# Mutating a minibinder against a Streptophytina lipoyl(octanoyl) transferase

The target is a lipoyl(octanoyl) transferase from Streptophytina, or possibly one domain of it.

Target sequence: MVAGKRLEVWRMRGLVKYAESELLQRQLVERRRQGSADVLLSLQHPPTFTVGKRRTLHNLLASPAELKAIGAEVHITERGGDITYHGPGQAVLYPILGLRELRVGVRAFVERLEDVMVDVCKFHGVNARGRMDKETGVWVEGLRKIGAIGVKVSSGSITSHGLAFNINPDLVYFDHIVPCGIRDKEVTSLRKEISPVVPDAEEVTEQLIQSLAKQFGFEAVVDMEPL

Starting minibinder, 82 residues: MSEEEKEELKKRKEEFEKIKEELKKASTEEEFNALLEALIELFYEVFSVEDDDEEKLEVAEEVFRLIKKVAKLRERARRAAQ

The two are predicted to dock like this:
């Protein structure tokens, strides 16, 4: 097969348990190390708090009893960044990419992930930016976080984890954490920013996928069967 | 709770007691970091949103409270070392 640079996109249906997605990511990283195509996982999680390699579980404000009452899982992960929330209405994109072949350093990789979300915000008339000093992610008017980034780079310069974009999640869940140690910043969603217009989650997710393919120079997007 | 689950919980309680004993001796940021890592791993092993066992939840609560306490001690040690 002779083809240009391809991105396999796995659009997963329903809510995907965090542990299942993490196992799948580990498998895809190994496949990529062995020479398989670049992959993008597109999914949403059930209510889940994740803690990165800095192990900031103490920034979880909800007690175990409160976590059970709201049905939220907790997972310890190897991604960069501090504690965050995932849940229904948040688009999660996990690019499993070889950085050497893309000729992209880790810092530039993160910045391009921010650019993906900024592009989608711009499409919807939302003034957002990334590249904030010391505050990774995408911020509406520099104050309200609409997208989070946490990545892991494995042996062979292969990425995993990625971005989480707030389309219309229940933002109350963010009240249970002190994200990135920043107490005076707010969290928002596309739905909140463009109210009373109601965003179509599938349309926004597709916009994120296409922007990611563009930002990294993929010529073709190949759809794979959902899991 | 099954016999296997009871034995696993007993093991986790023993780990928790050992960590509490080590905490009595700890004073440096590095020592508190090690204890936090152990406590966070223990929390992850004990806590399940889907498990309705009250004894497991009680242990998870105690571990969680200690995580918060040790994090404060670590911060005090960090400030004292500058």
């Amino acid at each position: 097969m002779v083809a240009g640079k391809r991105l396999e996109v796995w659009r997963m249906r329903g809510l995907v348990k965090y542990a299942e997605s993490e196992l799948l990511q580990r498998q895809l990283v190994e496949r990529r190390r062995q020479g398989s195509a670049d992959v993008l996982l597109s999914l949403q999680h059930p209510p889940t708090f994740t803690v990165g390699k800095r192990r900031t579980l103490h920034n979880l404000l909800a007690s175990p009893a409160e976590l059970k009452a709201i049905g939220a899982e907790v997972h310890i992960t190897e991604r960069g960044g501090d504690i965050t929330y995932h849940g229904p209405g948040q688009a999660v994109l996990y690019p499993i990419l070889g950085l050497r072949e893309l000729r992209v350093g880790v810092r530039a990789f993160v910045e391009r992930l921010e650019d993906v979300m900024v592009d989608v915000c711009k499409f919807h008339g939302v003034n957002a930016r990334g590249r904030m000093d010391k505050e990774t992610g995408v911020w509406v008017e520099g104050l309200r976080k609409i997208g989070a980034i946490g990545v892991k780079v494995s042996s062979g310069s292969i990425t995993s984890h990625g971005l989480a974009f707030n389309i219309n999640p229940d933002l109350v869940y963010f009240d249970h954490i002190v994200p990135c140690g920043i107490r005076d910043k707010e969290v928002t969603s596309l739905r909140k920013e463009i109210s009373p217009v109601v965003p179509d989650a599938e349309e926004v997710t597709e916009q994120l996928i296409q922007s990611l393919a563009k930002q990294f120079g993929f010529e073709a997007v190949v759809d794979m069967e959902p899991l | 709770m099954s016999e296997e689950e009871k034995e696993e919980l007993k093991k986790r309680k023993e780990e928790f007691e050992k960590i509490k004993e080590e905490l009595k001796k700890a004073s440096t940021e590095e020592e508190f970091n090690a204890l936090l890592e152990a406590l966070i791993e223990l929390f992850y092993e004990v806590f399940s949103v889907e498990d309705d066992d009250e004894e497991k939840l009680e242990v998870a609560e105690e571990v969680f409270r200690l995580i918060k306490k040790v994090a404060k001690l670590r911060e005090r040690a960090r400030r004292a070392a500058q």

The site on the target combines a hydrophobic patch (Leu57, Pro64, Leu67, Val74, Ile76) with the basic residues Lys17, Arg55 and Lys68. The binder meets it with its second and third helices and the loop between them. All structures and outcomes here are computational predictions, untested by experiment.

Every mutation is in the binder. Each variant is built on and compared with the working design, the best one so far.

## 1. p.Asp52Asn

This loop mutation is predicted to be neutral and is not kept. Binder Asp52 forms a salt bridge with target Lys68, whereas the uncharged asparagine only grazes that lysine. The charge pair seems dispensable, perhaps because the loop also holds the lysine through backbone hydrogen bonds.

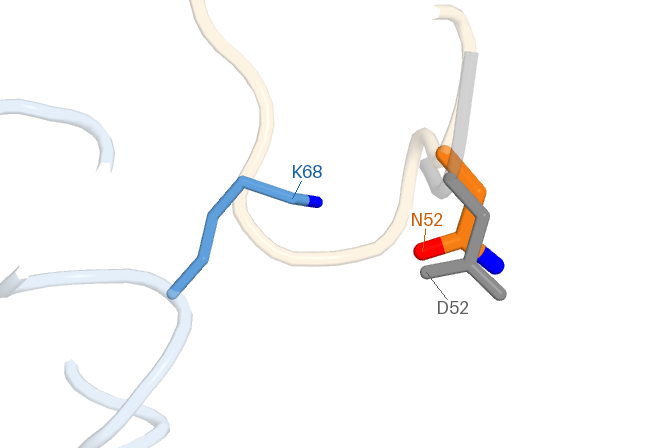
The p.Asp52Asn mutation beside target Lys68, with the old side chain in gray, the new one in orange and the target in blue. Throughout, dashed lines are the polar contacts of just the one model drawn; the text goes by what most predictions agree on, which may be fewer bonds.

## 2. p.Phe43Met and p.Tyr44Asn

With these two mutations in helix 2, the variant ranks worse and is dropped. Binder Phe43 rests against target Leu57, Pro64 and Val74, of which methionine retains only Pro64. Binder Tyr44 covers target Val74, His75 and Ile76 and hydrogen-bonds to the histidine, while asparagine hardly reaches this stretch. Reduced hydrophobic coverage is a plausible cause, though the two effects cannot be separated.

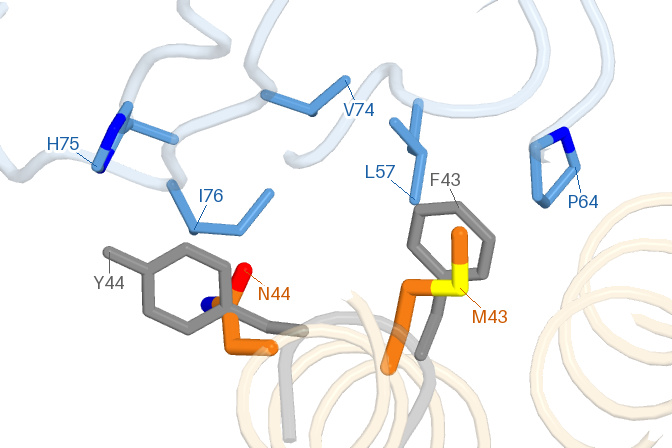
The p.Phe43Met and p.Tyr44Asn mutations with target Leu57, Pro64, Val74, His75 and Ile76.

## 3. p.Ser48Lys and p.Ala60Arg

The pair is predicted to be strongly deleterious, so the working design stands. Binder Ser48, in the loop, only brushes target Lys68, and binder Ala60, in helix 3, sits against target Pro64. Neither replacement can be placed reliably, so there are no new contacts to interpret. Arginine may be too large for the alanine's space, but that is conjecture.

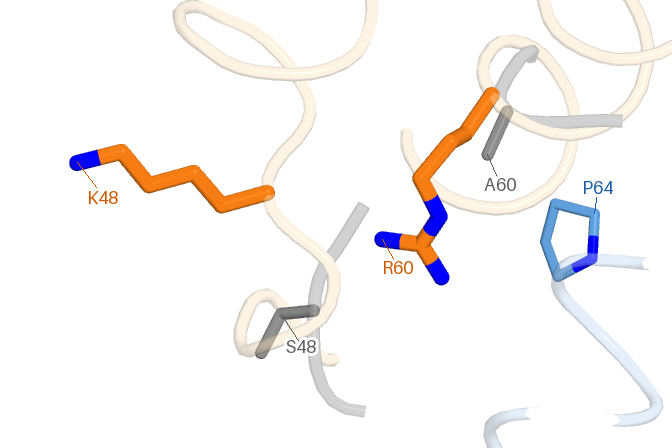
The p.Ser48Lys and p.Ala60Arg mutations with target Pro64.

## 4. p.Glu17Lys and p.Asn33Asp

This variant ranks about level with the working design and is not adopted. Binder positions 17 (helix 1) and 33 (helix 2) make no lasting contact with the target before or after, which probably explains why the charge changes are tolerated.

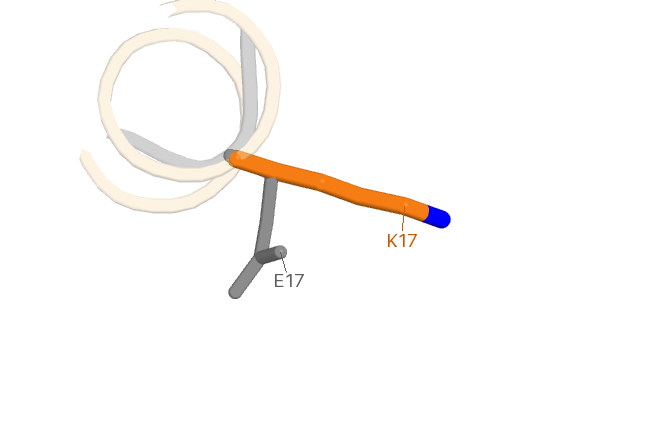
The p.Glu17Lys mutation, with no target residue near enough to draw.

## 5. p.Glu37Asn and p.Phe43Trp

Together these helix 2 mutations are expected to help, and both enter the working design. Binder Trp43 keeps the phenylalanine's contacts with target Leu57, Pro64 and Val74, and its larger ring also reaches Leu67. Binder Asn37 lightly touches target Arg55, where the glutamate had no stable contact.

Nearby, binder Glu41 gains a salt bridge to target Arg55, and binder Tyr44 loses contact with target Val74. The gain could come from fuller packing, better engagement of the arginine, or both.

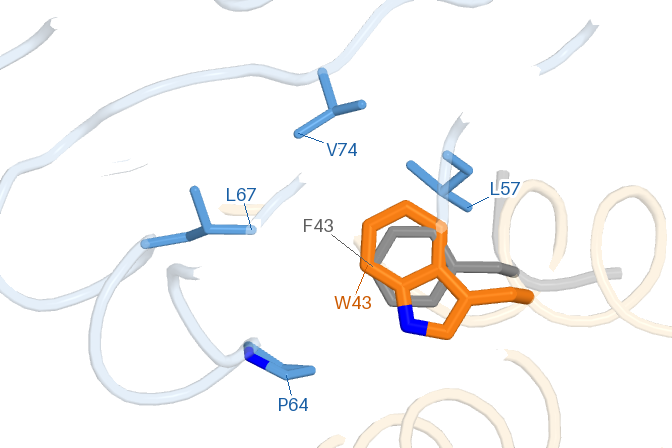
The p.Phe43Trp mutation with target Leu57, Pro64, Leu67 and Val74.

## 6. p.Tyr44Asp

Aspartate at this helix 2 position gives a better predicted binder and is carried forward. The tyrosine lies against target His75 and Ile76 and hydrogen-bonds to His75, while the aspartate touches only Ile76. Losing contacts does not explain the gain. Possibly the added negative charge suits a site bordered by basic residues.

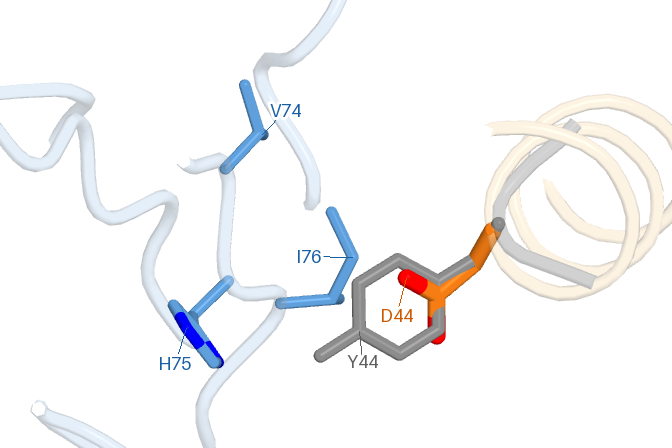
The p.Tyr44Asp mutation with target Val74, His75 and Ile76.

## 7. p.Glu41Asp

Shortening this helix 2 side chain is predicted to be beneficial, and the mutation is kept. In the current working design, binder Glu41 no longer holds a steady target contact. Aspartate forms a salt bridge with target Arg55, and binder Asn37 gains a backbone hydrogen bond to the same residue. Since the charge is unchanged, the likely advantage is that a shorter, less flexible side chain positions it better.

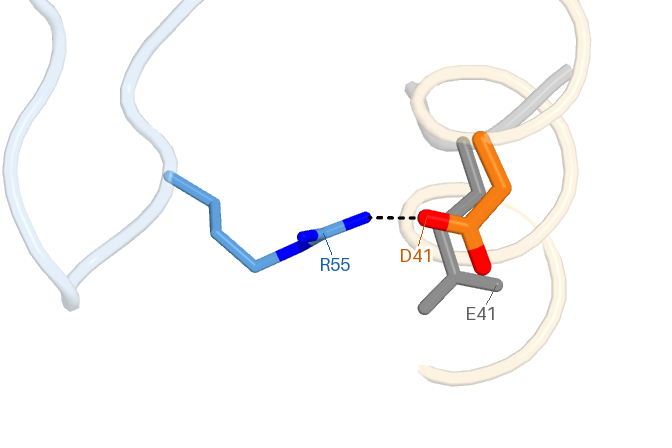
The p.Glu41Asp mutation with target Arg55.

## 8. p.Asn37Ile

This helix 2 mutation is expected to hurt and is set aside. Binder Asn37 makes hydrogen bonds with target Arg55, including one involving backbone, and isoleucine replaces them with simple packing. The arginine appears to prefer a polar partner here.

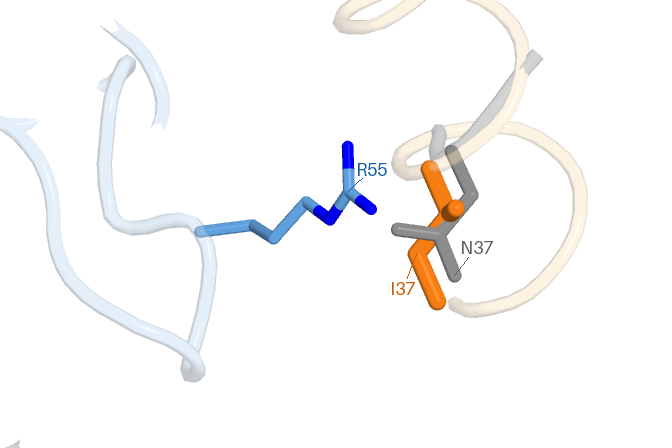
The p.Asn37Ile mutation with target Arg55.

## 9. p.Ser48Lys and p.Glu50Pro

By the model, this double loop variant is less likely to bind, and it is not kept. Lysine loses the serine's faint contact with target Lys68. Binder Glu50 forms a salt bridge with target Lys17, although it also lies near the like-charged target Glu73. Proline gives up that bridge and leans on target Lys68.

Between the mutations, binder Val49 loses its backbone hydrogen bond to target Lys68 and its packing against target Lys68 and Gly71. Proline's restricted backbone may be reshaping the loop.

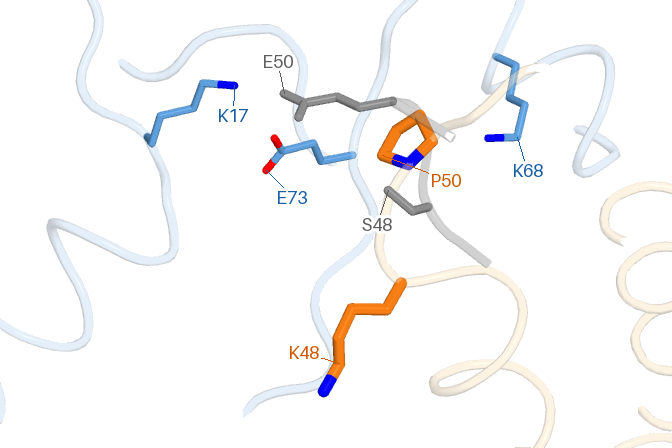
The p.Ser48Lys and p.Glu50Pro mutations with target Lys17, Lys68 and Glu73.

## 10. p.Ile40Asn and p.Asp41Tyr

These helix 2 mutations yield a far poorer predicted binder and are discarded. Binder Asn40 still touches target Arg55, Leu57 and Ile76, but it puts a polar amide where isoleucine offered hydrocarbon. Binder Tyr41 trades the salt bridge for hydrogen bonds to target Arg55 and Glu78 and packing against Arg55 and Ile76.

Binder Asn37 also loses its backbone hydrogen bond to target Arg55, while binder Ser48 gains one to target Lys68. The new contacts apparently cannot offset the buried polarity, the lost charge pair, or both.

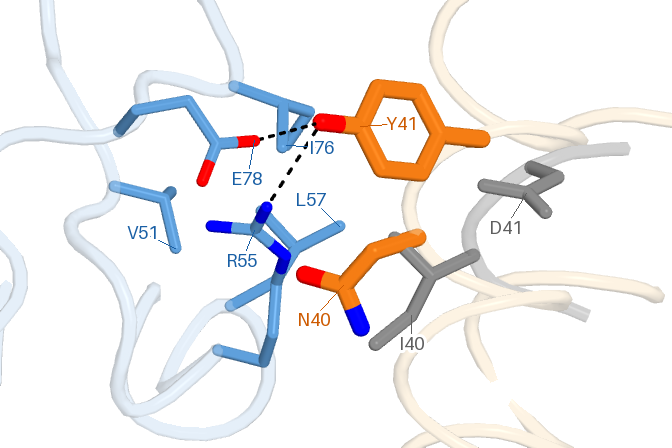
The p.Ile40Asn and p.Asp41Tyr mutations with target Val51, Arg55, Leu57, Ile76 and Glu78.

## 11. p.Glu50Pro and p.Glu61Asp

The combination ranks worse, leaving the working design unchanged. Binder Pro50 now lies along target Gly71, Ala72 and Glu73, again without the bridge to Lys17. Binder Ser48 gains a main-chain hydrogen bond with target Val74, but binder Phe47 and Val49 release target Lys68.

In helix 3, binder Asp61 still touches target Pro64 but lacks the glutamate's hydrogen bond to the backbone of target Ala65. Either mutation could be responsible, though both proline variants disturb the loop's hold on the target.

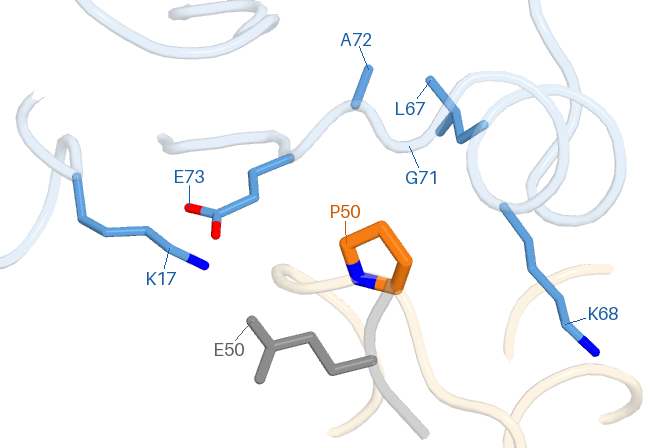
The p.Glu50Pro mutation with target Lys17, Leu67, Lys68, Gly71, Ala72 and Glu73.

## 12. p.Glu61Leu

On its own, this mutation is expected to hurt badly, and it is rejected. Leucine preserves the contact with target Pro64 but cannot accept a hydrogen bond from the backbone of target Ala65. Both replacements tried at binder position 61 lose this bond, which suggests that glutamate's polarity and reach both matter.

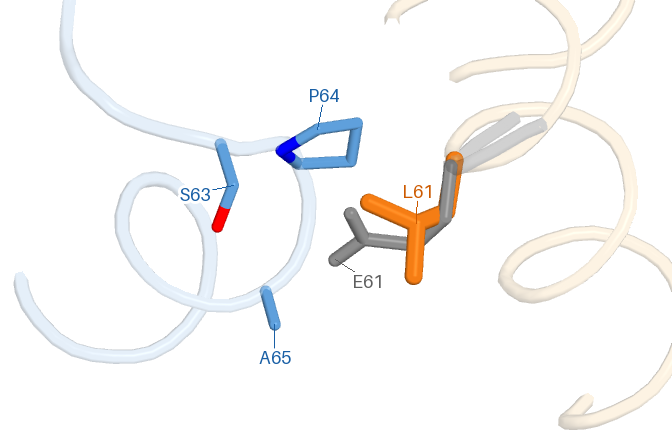
The p.Glu61Leu mutation with target Ser63, Pro64 and Ala65.

## 13. p.Trp43Gln

The model makes this variant much less likely to bind, so tryptophan stays. Its ring spans target Leu57, Pro64, Leu67 and Val74, whereas glutamine merely skims Pro64. Binder Asn37, Ile40 and Asp41 also lose interactions with target Arg55, while helix 3 picks up contacts with target Leu57 and His58. Removing the hydrophobic anchor seems to shift the whole binder.

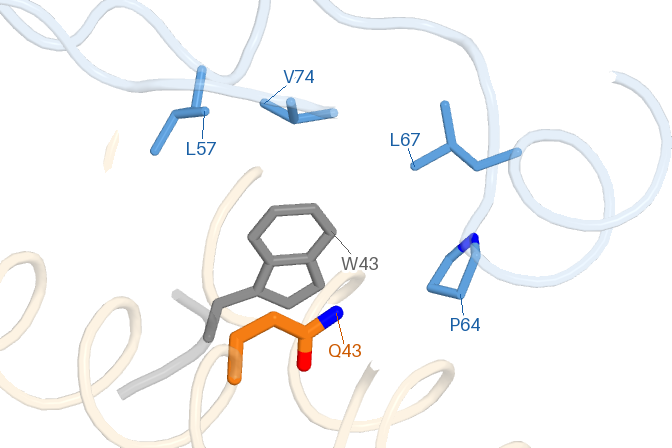
The p.Trp43Gln mutation with target Leu57, Pro64, Leu67 and Val74.

## 14. p.Trp43Phe

Restoring phenylalanine is predicted to be neutral, and the working design retains tryptophan. The smaller ring meets target Leu57 and Pro64 but not Leu67 or Val74. Either aromatic residue seems sufficient. This hints that p.Glu37Asn contributed to the gain in variant 5, although the surrounding residues have since changed.

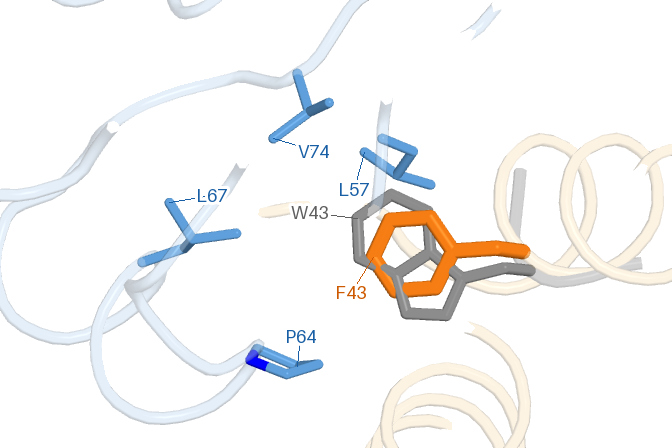
The p.Trp43Phe mutation with target Leu57, Pro64, Leu67 and Val74.

## 15. p.Phe47Ala and p.Asp51Glu

This pair of loop mutations ranks far worse and is not retained. Binder Phe47 nestles against target Pro64, Leu67 and Lys68, while alanine makes no stable contact. Binder Glu51 preserves the aspartate's backbone hydrogen bond to target Lys68. However, that lysine loses its hydrogen bond with binder Val49 and its packing with binder Leu57. The missing ring is the likelier cause, though it is not tested alone.

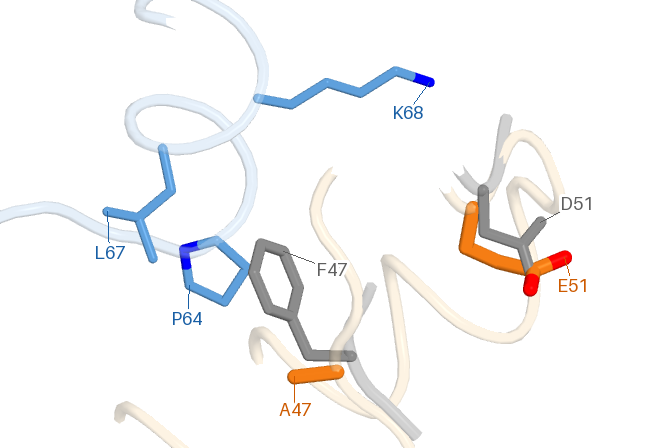
The p.Phe47Ala and p.Asp51Glu mutations with target Pro64, Leu67 and Lys68.

## The resulting design

The best design overall is variant 7, which carries p.Glu37Asn, p.Glu41Asp, p.Phe43Trp and p.Tyr44Asp. It ranks far better than the starting design, and its interface is predicted with confidence.

Final sequence: MSEEEKEELKKRKEEFEKIKEELKKASTEEEFNALLNALIDLWDEVFSVEDDDEEKLEVAEEVFRLIKKVAKLRERARRAAQ

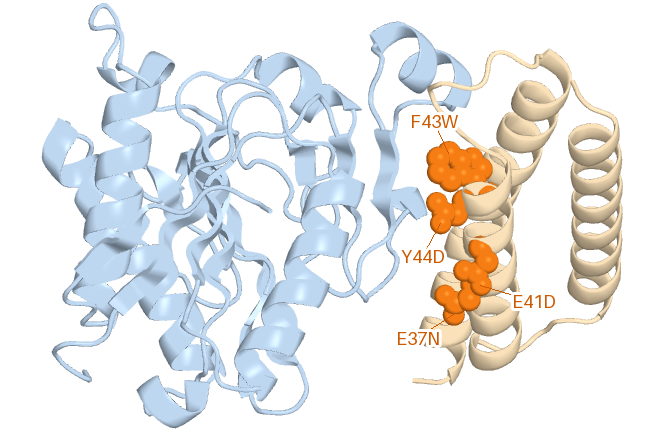
The final complex, with the target in pale blue, the binder in pale orange and the side chains that differ from the start as orange spheres.

## What this target wants from a binder

The predictions favor a hydrophobic center over the target's patch around Pro64. Binder position 43 needs an aromatic ring, either tryptophan or phenylalanine. Paired mutations suggest keeping binder Ile40 and Phe47 as well. Binder Phe64, Ile67, Lys68 and Ala71 also line the interface but are untested.

Around that center, the predictions favor well-placed polar groups: binder Asn37 and Asp41 facing target Arg55, and binder Glu61 reaching the backbone of target Ala65. Aspartate is preferred to tyrosine at binder position 44, while the charge at 52 appears optional.

The clearest binder changes to avoid are glutamine at 43, isoleucine at 37 and leucine at 61. Evidence from paired mutations also argues against tyrosine at 41, lysine at 48, proline at 50, arginine at 60 and aspartate at 61, and against loop changes that loosen the hold on target Lys68.